Antibody variants against the RNA polymerase epsilon subunit

The surface this antibody Fv covers spans several beta strands and an adjoining helix, with aromatic side chains set among charged ones. It belongs to DNA-directed RNA polymerase subunit epsilon from Lactobacillaceae. All structures and binding outcomes here are computational estimates, and none has been measured.

Target sequence: MIYKVLYQPNPQENPKRESTKSLYLNANTEAEVRDLIRDNTSYTVEYIQPLAGKHLEFEQKEPGFKITEFK

Starting antibody: VH: QVQLVQSGAEVKKPGSSVKVSCKASGGTLSGYAVNWVRQAPGQGLEWMGGILVRYGLTNYAQKFQGRVTITADKSTSTAYMELSSLRSEDTAVYYCARLLVRGGDILWAMDVWGQGTTVTVSS VL: QSVLTQPPSASGTPGQRVTISCSGSSSKKRMPLINWYQQLPGTAPKLLIYDDDDRPSGVPDRFSGSKSGTSASLAISGLQSEDEADYYCAAFDDKTLITVFGGGIKLTVL

Structure prediction before any mutation:
Amino acid sequence: MIYKVLYQPNPQENPKRESTKSLYLNANTEAEVRDLIRDNTSYTVEYIQPLAGKHLEFEQKEPGFKITEFK
Amino acid sequence: QVQLVQSGAEVKKPGSSVKVSCKASGGTLSGYAVNWVRQAPGQGLEWMGGILVRYGLTNYAQKFQGRVTITADKSTSTAYMELSSLRSEDTAVYYCARLLVRGGDILWAMDVWGQGTTVTVSS
Amino acid sequence: QSVLTQPPSASGTPGQRVTISCSGSSSKKRMPLINWYQQLPGTAPKLLIYDDDDRPSGVPDRFSGSKSGTSASLAISGLQSEDEADYYCAAFDDKTLITVFGGGIKLTVL
């Protein structure tokens, strides 16, 4: 399942609109997504949502859409 | 069933400030954004700003930047909008509305609206 | 930042099908998923259609949405006097938290 993750890339800064980033992960559960982010990054997660149907199709057509993969 | 209940009508003088509250009953604002939308008499809907409640992340329409402050209190499930330096053209009905930004069937749409708060700015 | 444009008014007679339009920005940006709000006189807006063409529970199926290119449409079949209201299209960007409304269409039922 594809999850959209909104996050702050720098844990030392207060969150703000211009610093919010998004990435997309293939995972089985939200808990797995949180573990992947915790184990592979220093990002502060703002929220995680499963992405399916029309919302996934819309995001997939945006320039630069990609699934993030961690080794 | 979630309801958003707003504070009562206000009459204000030019140059003053107003703070409108928006309390969720029968539910939570966690996982939601709260938008503030106003409507002047005979006019359309005008987005003022919003807050992602869990994180306190805000954004404001450029027209209101510097005059509007939107906050939320998670413990009371209440959002607030404060508009300063009021002018007669700020006379309007002010609405809050919640918008789901995490998992669910209705994403990114304002599914519950408050009843509105009339703010009248007159000398 | 997207701009949504609606004609100022529309009219129809009971029983007719009426279509209300919403136009997006130029062709350089894809039209986002569109929501529709109904505002009856003297009341708060109410969600009518989300994600271009989905209906919330409790909204009659005579209300339908569609989108093609840079234009979105709300169709109302079997027009009734209680459909006389203002109709707004809108879009939300979850990354910026920005909401954009169209200017609204006043629908009169004659």
């Amino acid at each position: 399942m594809i999850y959209k993750v909104l996050y702050q890339p720098n844990p030392q800064e207060n969150p703000k609109r211009e610093s919010t980033k998004s990435l997309y992960l293939n995972a089985n559960t939200e808990a797995e997504v949180r573990d992947l982010i915790r184990d592979n990054t220093s990002y502060t997660v703002e929220y995680i949502q499963p992405l399916a149907g029309k919302h996934l199709e819309f995001e997939q057509k945006e320039p630069g859409f990609k699934i993030t993969e961690f080794k | 069933q979630v309801q958003l209940v707003q504070s009562g009508a206000e009459v204000k003088k030019p140059g003053s400030s107003v703070k409108v509250s928006c309390k969720a009953s029968g539910g939570t604002l966690s996982g939601y954004a709260v938008n503030w939308v106003r409507q002047a008499p005979g006019q359309g809907l005008e987005w003022m700003g919003g807050i992602l409640v869990r994180y306190g992340l805000t954004n404001y329409a450029q027209k209101f930047q510097g005059r509007v402050t939107i906050t939320a209190d998670k413990s009371t499930s209440t959002a607030y909008m404060e508009l300063s330096s009021l002018r007669s053209e700020d006379t309007a009905v002010y609405y809050c509305a919640r918008l789901l930004v995490r998992g669910g069937d209705i994403l990114w749409a304002m599914d519950v609206w408050g009843q509105g708060t009339t703010v009248t700015v007159s000398s | 930042q997207s701009v949504l444009t609606q004609p100022p008014s529309a009219s129809g007679t009971p029983g007719q099908r009426v279509t209300i339009s919403c136009s997006g920005s130029s062709s350089k940006k894809r039209m986002p998923l569109i929501n529709w709000y109904q505002q009856l006189p003297g009341t708060a807006p109410k969600l009518l259609i989300y994600d271009d063409d989905d209906r919330p529970s409790g909204v009659p199926d005579r209300f339908s949405g569609s989108k093609s290119g840079t234009s979105a449409s709300l169709a109302i079949s079997g027009l009734q006097s209680e459909d006389e209201a203002d109709y707004y299209c809108a879009a939300f960007d979850d990354k910026t938290l920005i909401t954009v409304f169209g200017g609204g269409i006043k629908l009169t039922v004659l």

Antibody residues are marked HC (heavy chain) or LC (light chain) and numbered sequentially along each chain; unmarked residues are the target's. Initially, CDR-H2 lies against E46 and Y47, while the light chain grips the helix running from K54 to K61. Each variant is made from, and compared with, the parent, meaning the best design so far.

1. What does HC G103T do in CDR-H3? Prediction: The mutation is tolerated, and the parent stays. Threonine only grazes P50, as glycine does, so the added side chain finds little to engage.

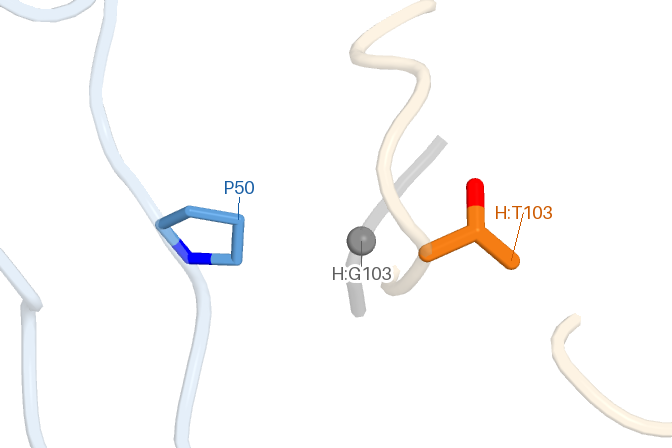
HC G103T beside P50, with the old residue in gray, the new in orange and the target in blue. In every panel, a dashed line is a polar contact in that particular model; the description keeps to bonds found in a majority of the models.

2. How do LC M31L and LC L33Y affect CDR-L1? Prediction: The modelled interface deteriorates sharply. In the parent, LC M31 brushes F58 and LC L33 rests against K54 and H55. The variant cannot be placed reliably on the target. Tyrosine may fit poorly against the helix, though the pair does not separate the two effects.

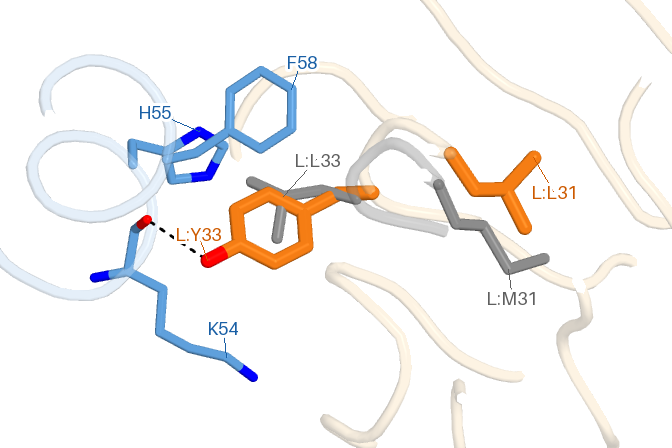
LC L33Y and LC M31L with K54, H55 and F58.

3. What if HC G103N is combined with LC D51N in CDR-L2? Prediction: Binding is expected to be about the same, and neither is kept. HC N103 hardly reaches P50. LC N51 preserves aspartate's backbone hydrogen bond to K54, along with its hydrogen bond and packing with H55, suggesting that these contacts need no negative charge.

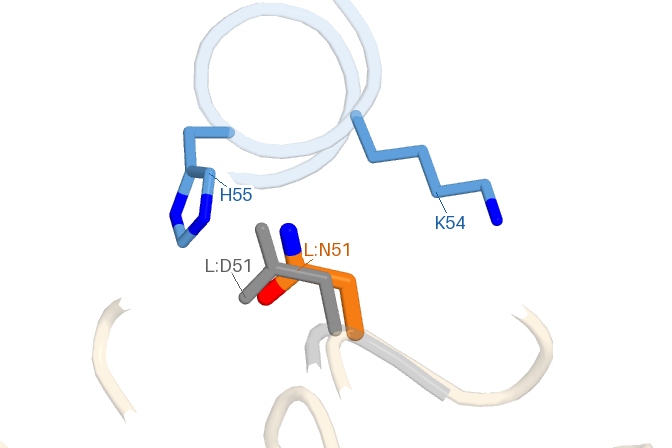
LC D51N with K54 and H55.

4. What about a hydrophobic side chain, HC G103L? Prediction: The modelled interface is essentially unchanged, so glycine remains. Leucine also just skims P50, which may explain why side-chain chemistry matters so little here.

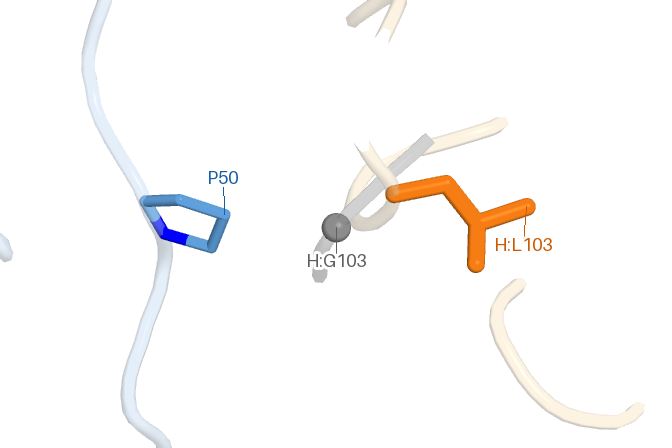
HC G103L beside P50.

5. What follows from LC R30V and LC M31E in CDR-L1? Prediction: The variant is predicted to bind far more weakly, and its position on the target is uncertain. The parent's LC R30 lies along F58 and K61, hydrogen bonds to the F58 backbone and forms a salt bridge with E62. Valine lacks that reach and charge, and the new glutamate may also be unwelcome near this acidic stretch.

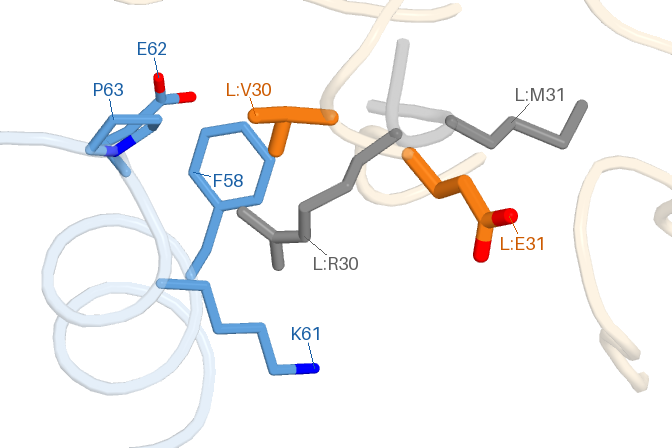
LC R30V and LC M31E with F58, K61, E62 and P63.

6. How does HC L107A in CDR-H3 fare with LC D94H in CDR-L3? Prediction: The modelled interface improves greatly, and this variant becomes the parent. LC D94 forms a salt bridge with K4 and a hydrogen bond to Q49, but sits near the like-charged E59. Histidine instead hydrogen bonds to E59, lies against F58 and E59, and bonds to K4 through its backbone. HC A107 grazes H55, where leucine has no steady contact. The antibody also shifts: HC Y55 gains a hydrogen bond to E30, and HC W108 loses its packing against H55. Relief of charge repulsion is a plausible cause, but neither mutation is tested alone.

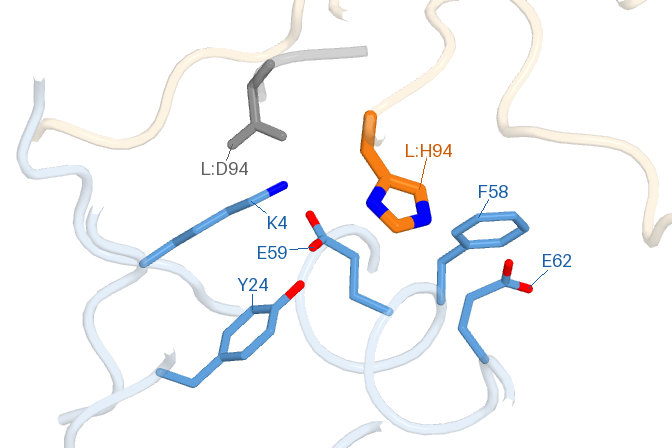
LC D94H with K4, Y24, F58, E59 and E62, the earlier antibody overlaid on the variant's pose.

7. What happens with HC N59D in CDR-H2 and LC R30W? Prediction: The pair is predicted to be severely damaging, leaving no trustworthy model of the complex. HC N59 only brushes R17 in the parent, whereas LC R30 engages F58, K61 and E62. Tryptophan cannot replace the salt bridge, so losing arginine is the likelier cause, though unproven.

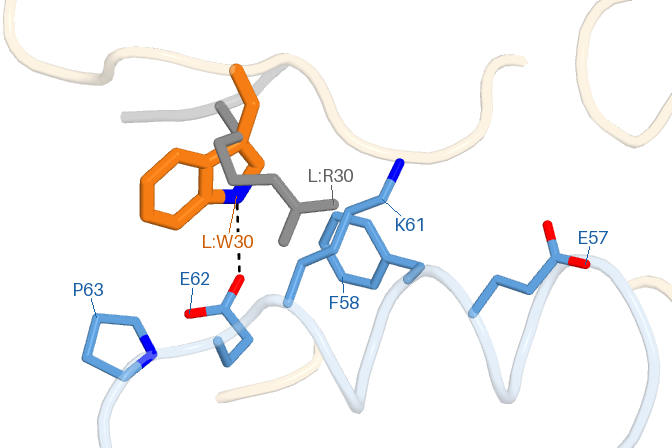
LC R30W with E57, F58, K61, E62 and P63.

8. What is the effect of HC L52I in CDR-H2? Prediction: The variant is predicted to bind more tightly and becomes the parent. Both isomers sit against Y47, and elsewhere LC H94 gains a further hydrogen bond to K4. Branching nearer the backbone may subtly adjust the fit, but the local contacts show no clear reason.

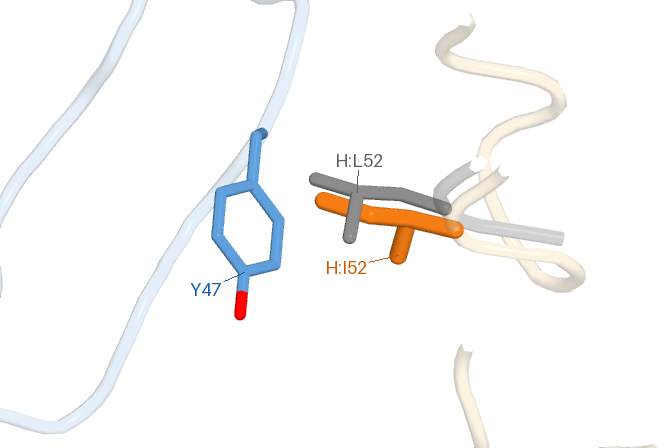
HC L52I beside Y47.

9. How does LC H94Y compare? Prediction: It is tolerated, without displacing histidine. Tyrosine keeps the backbone bond to K4 and the packing with F58 and E59, but trades side-chain hydrogen bonds to K4 and E59 for packing and a hydrogen bond with E62. Elsewhere, HC D105 gains a hydrogen bond to H55 while LC D51 loses its packing there. These exchanges appear to cancel.

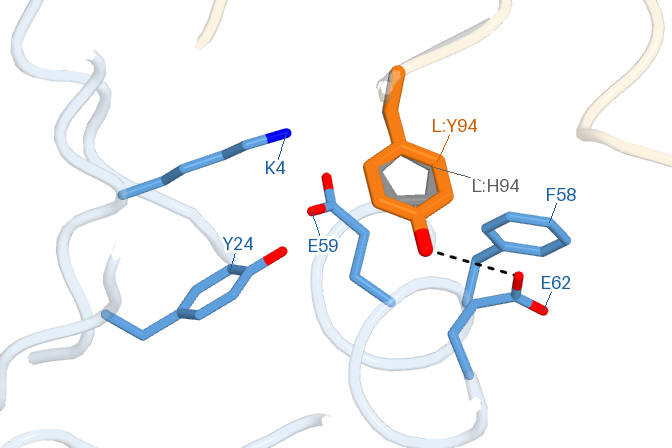
LC H94Y with K4, Y24, F58, E59 and E62.

10. What do HC T58W in CDR-H2 and HC I106R in CDR-H3 do together? Prediction: The modelled interface deteriorates. HC W58 retains threonine's backbone hydrogen bond to R17, but HC R106 gives up isoleucine's light contacts with Y47, Q49 and H55. Although HC V101 gains packing and a backbone bond with Y47, hydrogen bonds from HC Y55 to the I48 backbone and from HC D105 to Q49 disappear. Those losses may outweigh the gains.

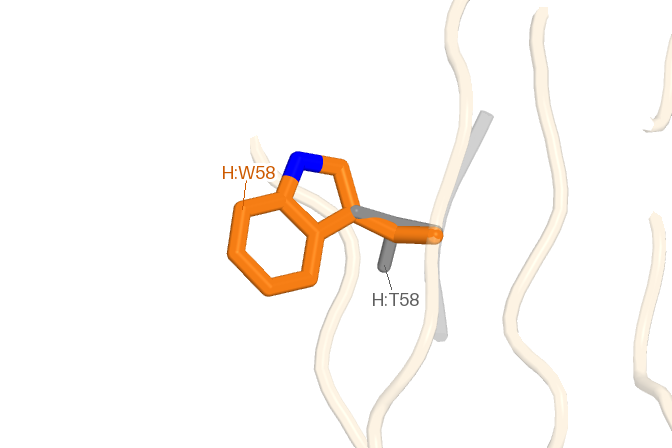
HC T58W, with no target residue near enough to be drawn.

11. What comes of enlarging CDR-H3 side chains with HC G104I and HC D105W? Prediction: Modelled binding holds level, and the parent stays. HC I104 presses against M1 and P50, where glycine only skims P50. However, HC W105 loses aspartate's hydrogen bond to Q49 and its close fit with P50, merely brushing P50 and H55. One change may offset the other.

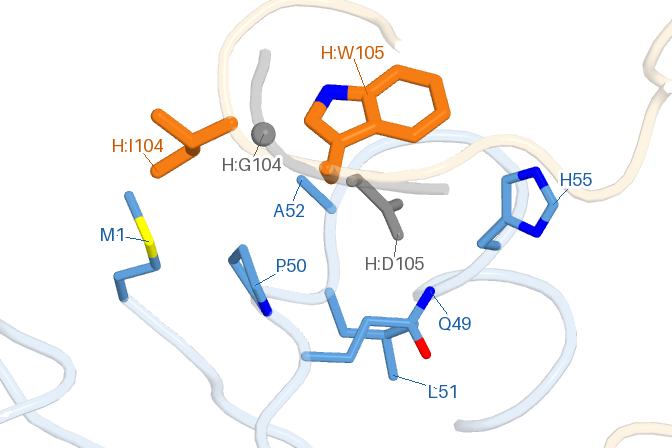
HC G104I and HC D105W with M1, Q49, P50, L51, A52 and H55.

12. What does LC L33H do on its own? Prediction: This variant is predicted to bind much more weakly. Leucine nestles against K54 and H55, but with histidine no dependable placement emerges. Taken with the earlier tyrosine variant, this suggests that the site prefers an aliphatic side chain to a more polar ring.

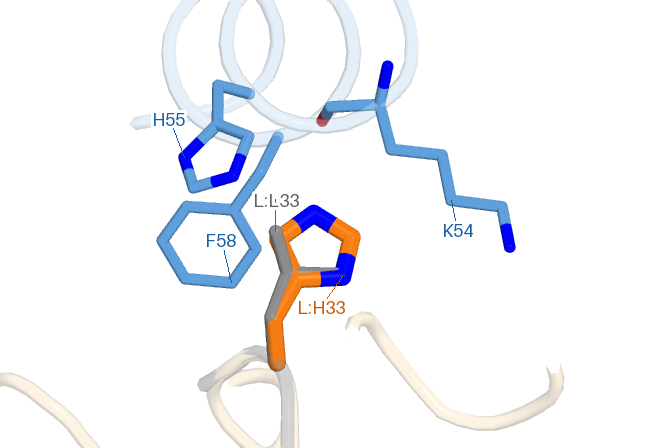
LC L33H overlaid on the parent's pose, with K54, H55 and F58.

13. And LC H94N? Prediction: The mutation is roughly neutral, so histidine stays. Asparagine keeps the backbone bond to K4 and the hydrogen bond and packing with E59. It loses the F58 contact and the side-chain bond to K4, and LC D51 no longer lies against H55. Histidine, tyrosine and asparagine may perform alike because none puts a negative charge beside E59.

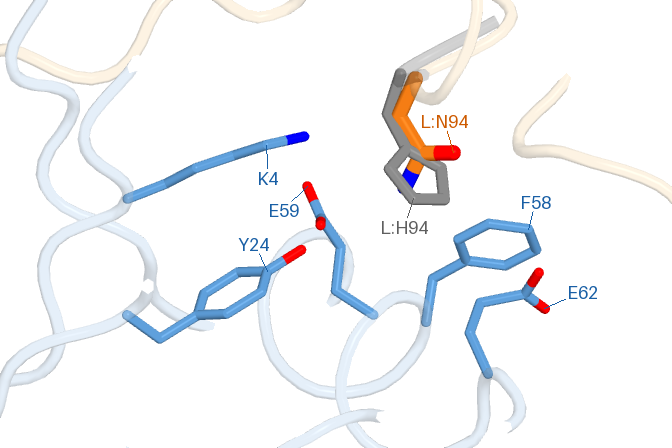
LC H94N with K4, Y24, F58, E59 and E62.

14. What if CDR-H3 takes HC D105Q and HC A107L? Prediction: The pair is predicted to be advantageous, and both are carried forward. The longer glutamine gives up aspartate's bond to Q49, keeps the P50 contact, and reaches L51 and the backbone of A52, where it hydrogen bonds. The restored HC L107 makes a backbone hydrogen bond to H55, which alanine only grazes, and the HC I106 backbone now bonds to Q49. The loop appears better seated, though the credit cannot be divided.

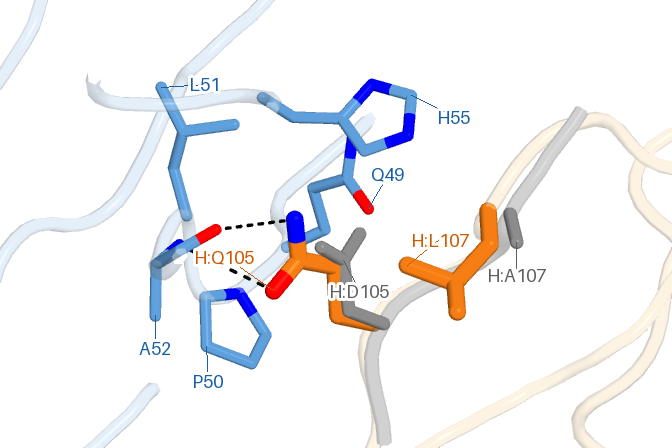
HC D105Q and HC A107L with Q49, P50, L51, A52 and H55.

15. How does HC L57V in CDR-H2 fare alongside HC G103E? Prediction: Both are tolerated together, but neither is adopted. The shorter valine keeps leucine's contact with E46 and loses that with Y47, apparently at little cost. HC E103, like every residue tried there, scarcely meets P50.

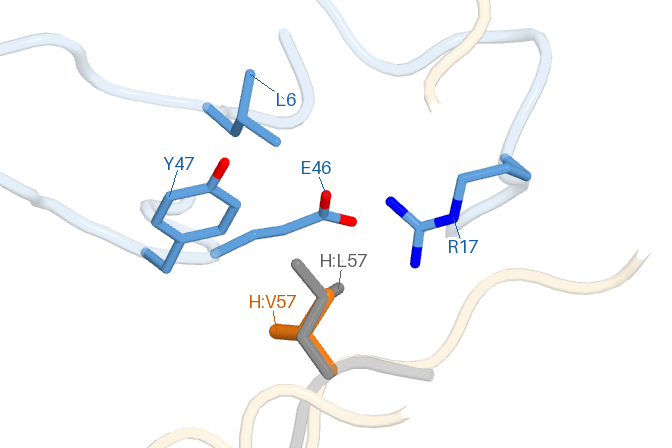
HC L57V with L6, R17, E46 and Y47.

16. What results from HC R54K in CDR-H2 with HC I106D? Prediction: The variant is predicted to bind more weakly. Lysine maintains arginine's salt bridge with E30. Aspartate hydrogen bonds to Y47 but loses isoleucine's packing there and its backbone bond to Q49, while HC L107 loses its bond to H55. Both variants with a charge at HC 106 fall behind, hinting at a hydrophobic preference, although each carries another mutation.

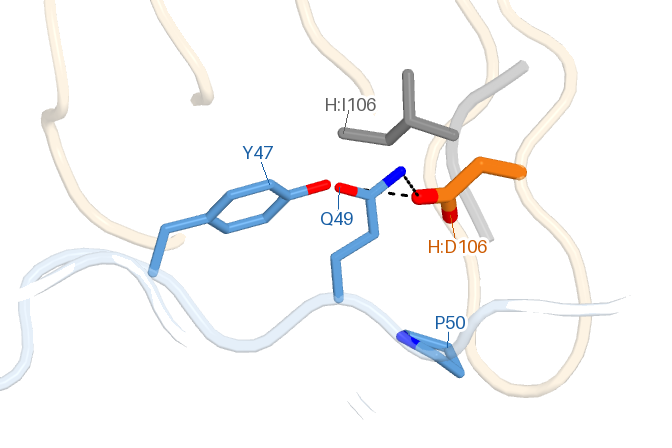
HC I106D with Y47, Q49 and P50.

17. What do HC I52V and HC Q105M change? Prediction: The modelled interface is about as good as before, and the parent is retained. Valine still rests on Y47. Methionine keeps the contacts with P50 and L51, replacing the hydrogen bond to A52 with packing against A52 and H55. HC L107 likewise swaps its H55 hydrogen bond for packing, so nonpolar contact seems to compensate.

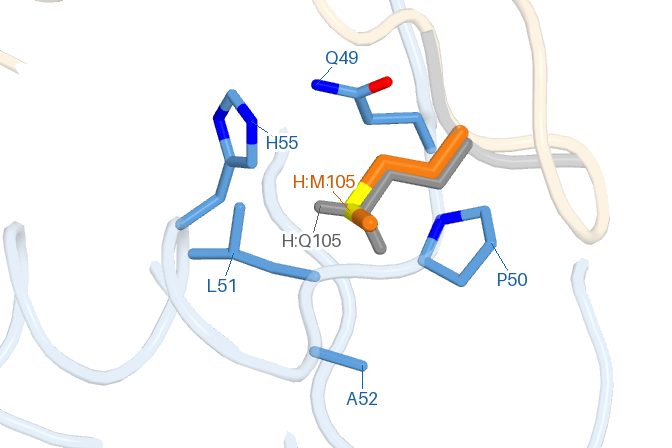
HC Q105M with Q49, P50, L51, A52 and H55.

The best design overall is variant 14, which differs from the start by HC L52I, HC D105Q and LC D94H. Its interface is modelled with confidence, and it is predicted to bind far more tightly than the starting antibody.

Final antibody: VH: QVQLVQSGAEVKKPGSSVKVSCKASGGTLSGYAVNWVRQAPGQGLEWMGGIIVRYGLTNYAQKFQGRVTITADKSTSTAYMELSSLRSEDTAVYYCARLLVRGGQILWAMDVWGQGTTVTVSS VL: QSVLTQPPSASGTPGQRVTISCSGSSSKKRMPLINWYQQLPGTAPKLLIYDDDDRPSGVPDRFSGSKSGTSASLAISGLQSEDEADYYCAAFDHKTLITVFGGGIKLTVL

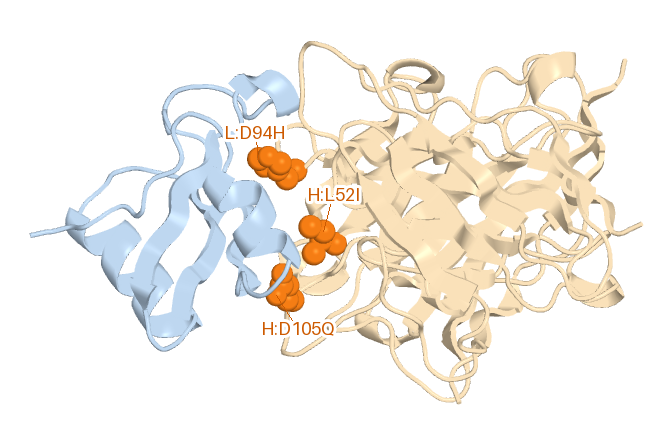
The final complex, with the target in pale blue, the antibody in pale orange and side chains that differ from the start as orange spheres.

What does this target want from a binder? Along the helix, the predictions favor arginine at LC 30 to reach F58, K61 and E62, and leucine at LC 33 against K54 and H55. LC D53 and LC D54, never varied, pair with K54. At LC 94, histidine, tyrosine and asparagine all suit the neighborhood of E59.

Across the strands, the predictions favor branched hydrophobic residues at HC 52 and HC 106 against Y47, with isoleucine serving well at both, while HC R54 and HC Y55 engage the nearby E30. Glutamine or methionine at HC 105 covers P50 to A52, and HC 103 accepts varied chemistry. The models argue against rings at LC 33 and, on the evidence of paired mutations, against losing arginine at LC 30, placing an acid at LC 94 or putting either charge at HC 106.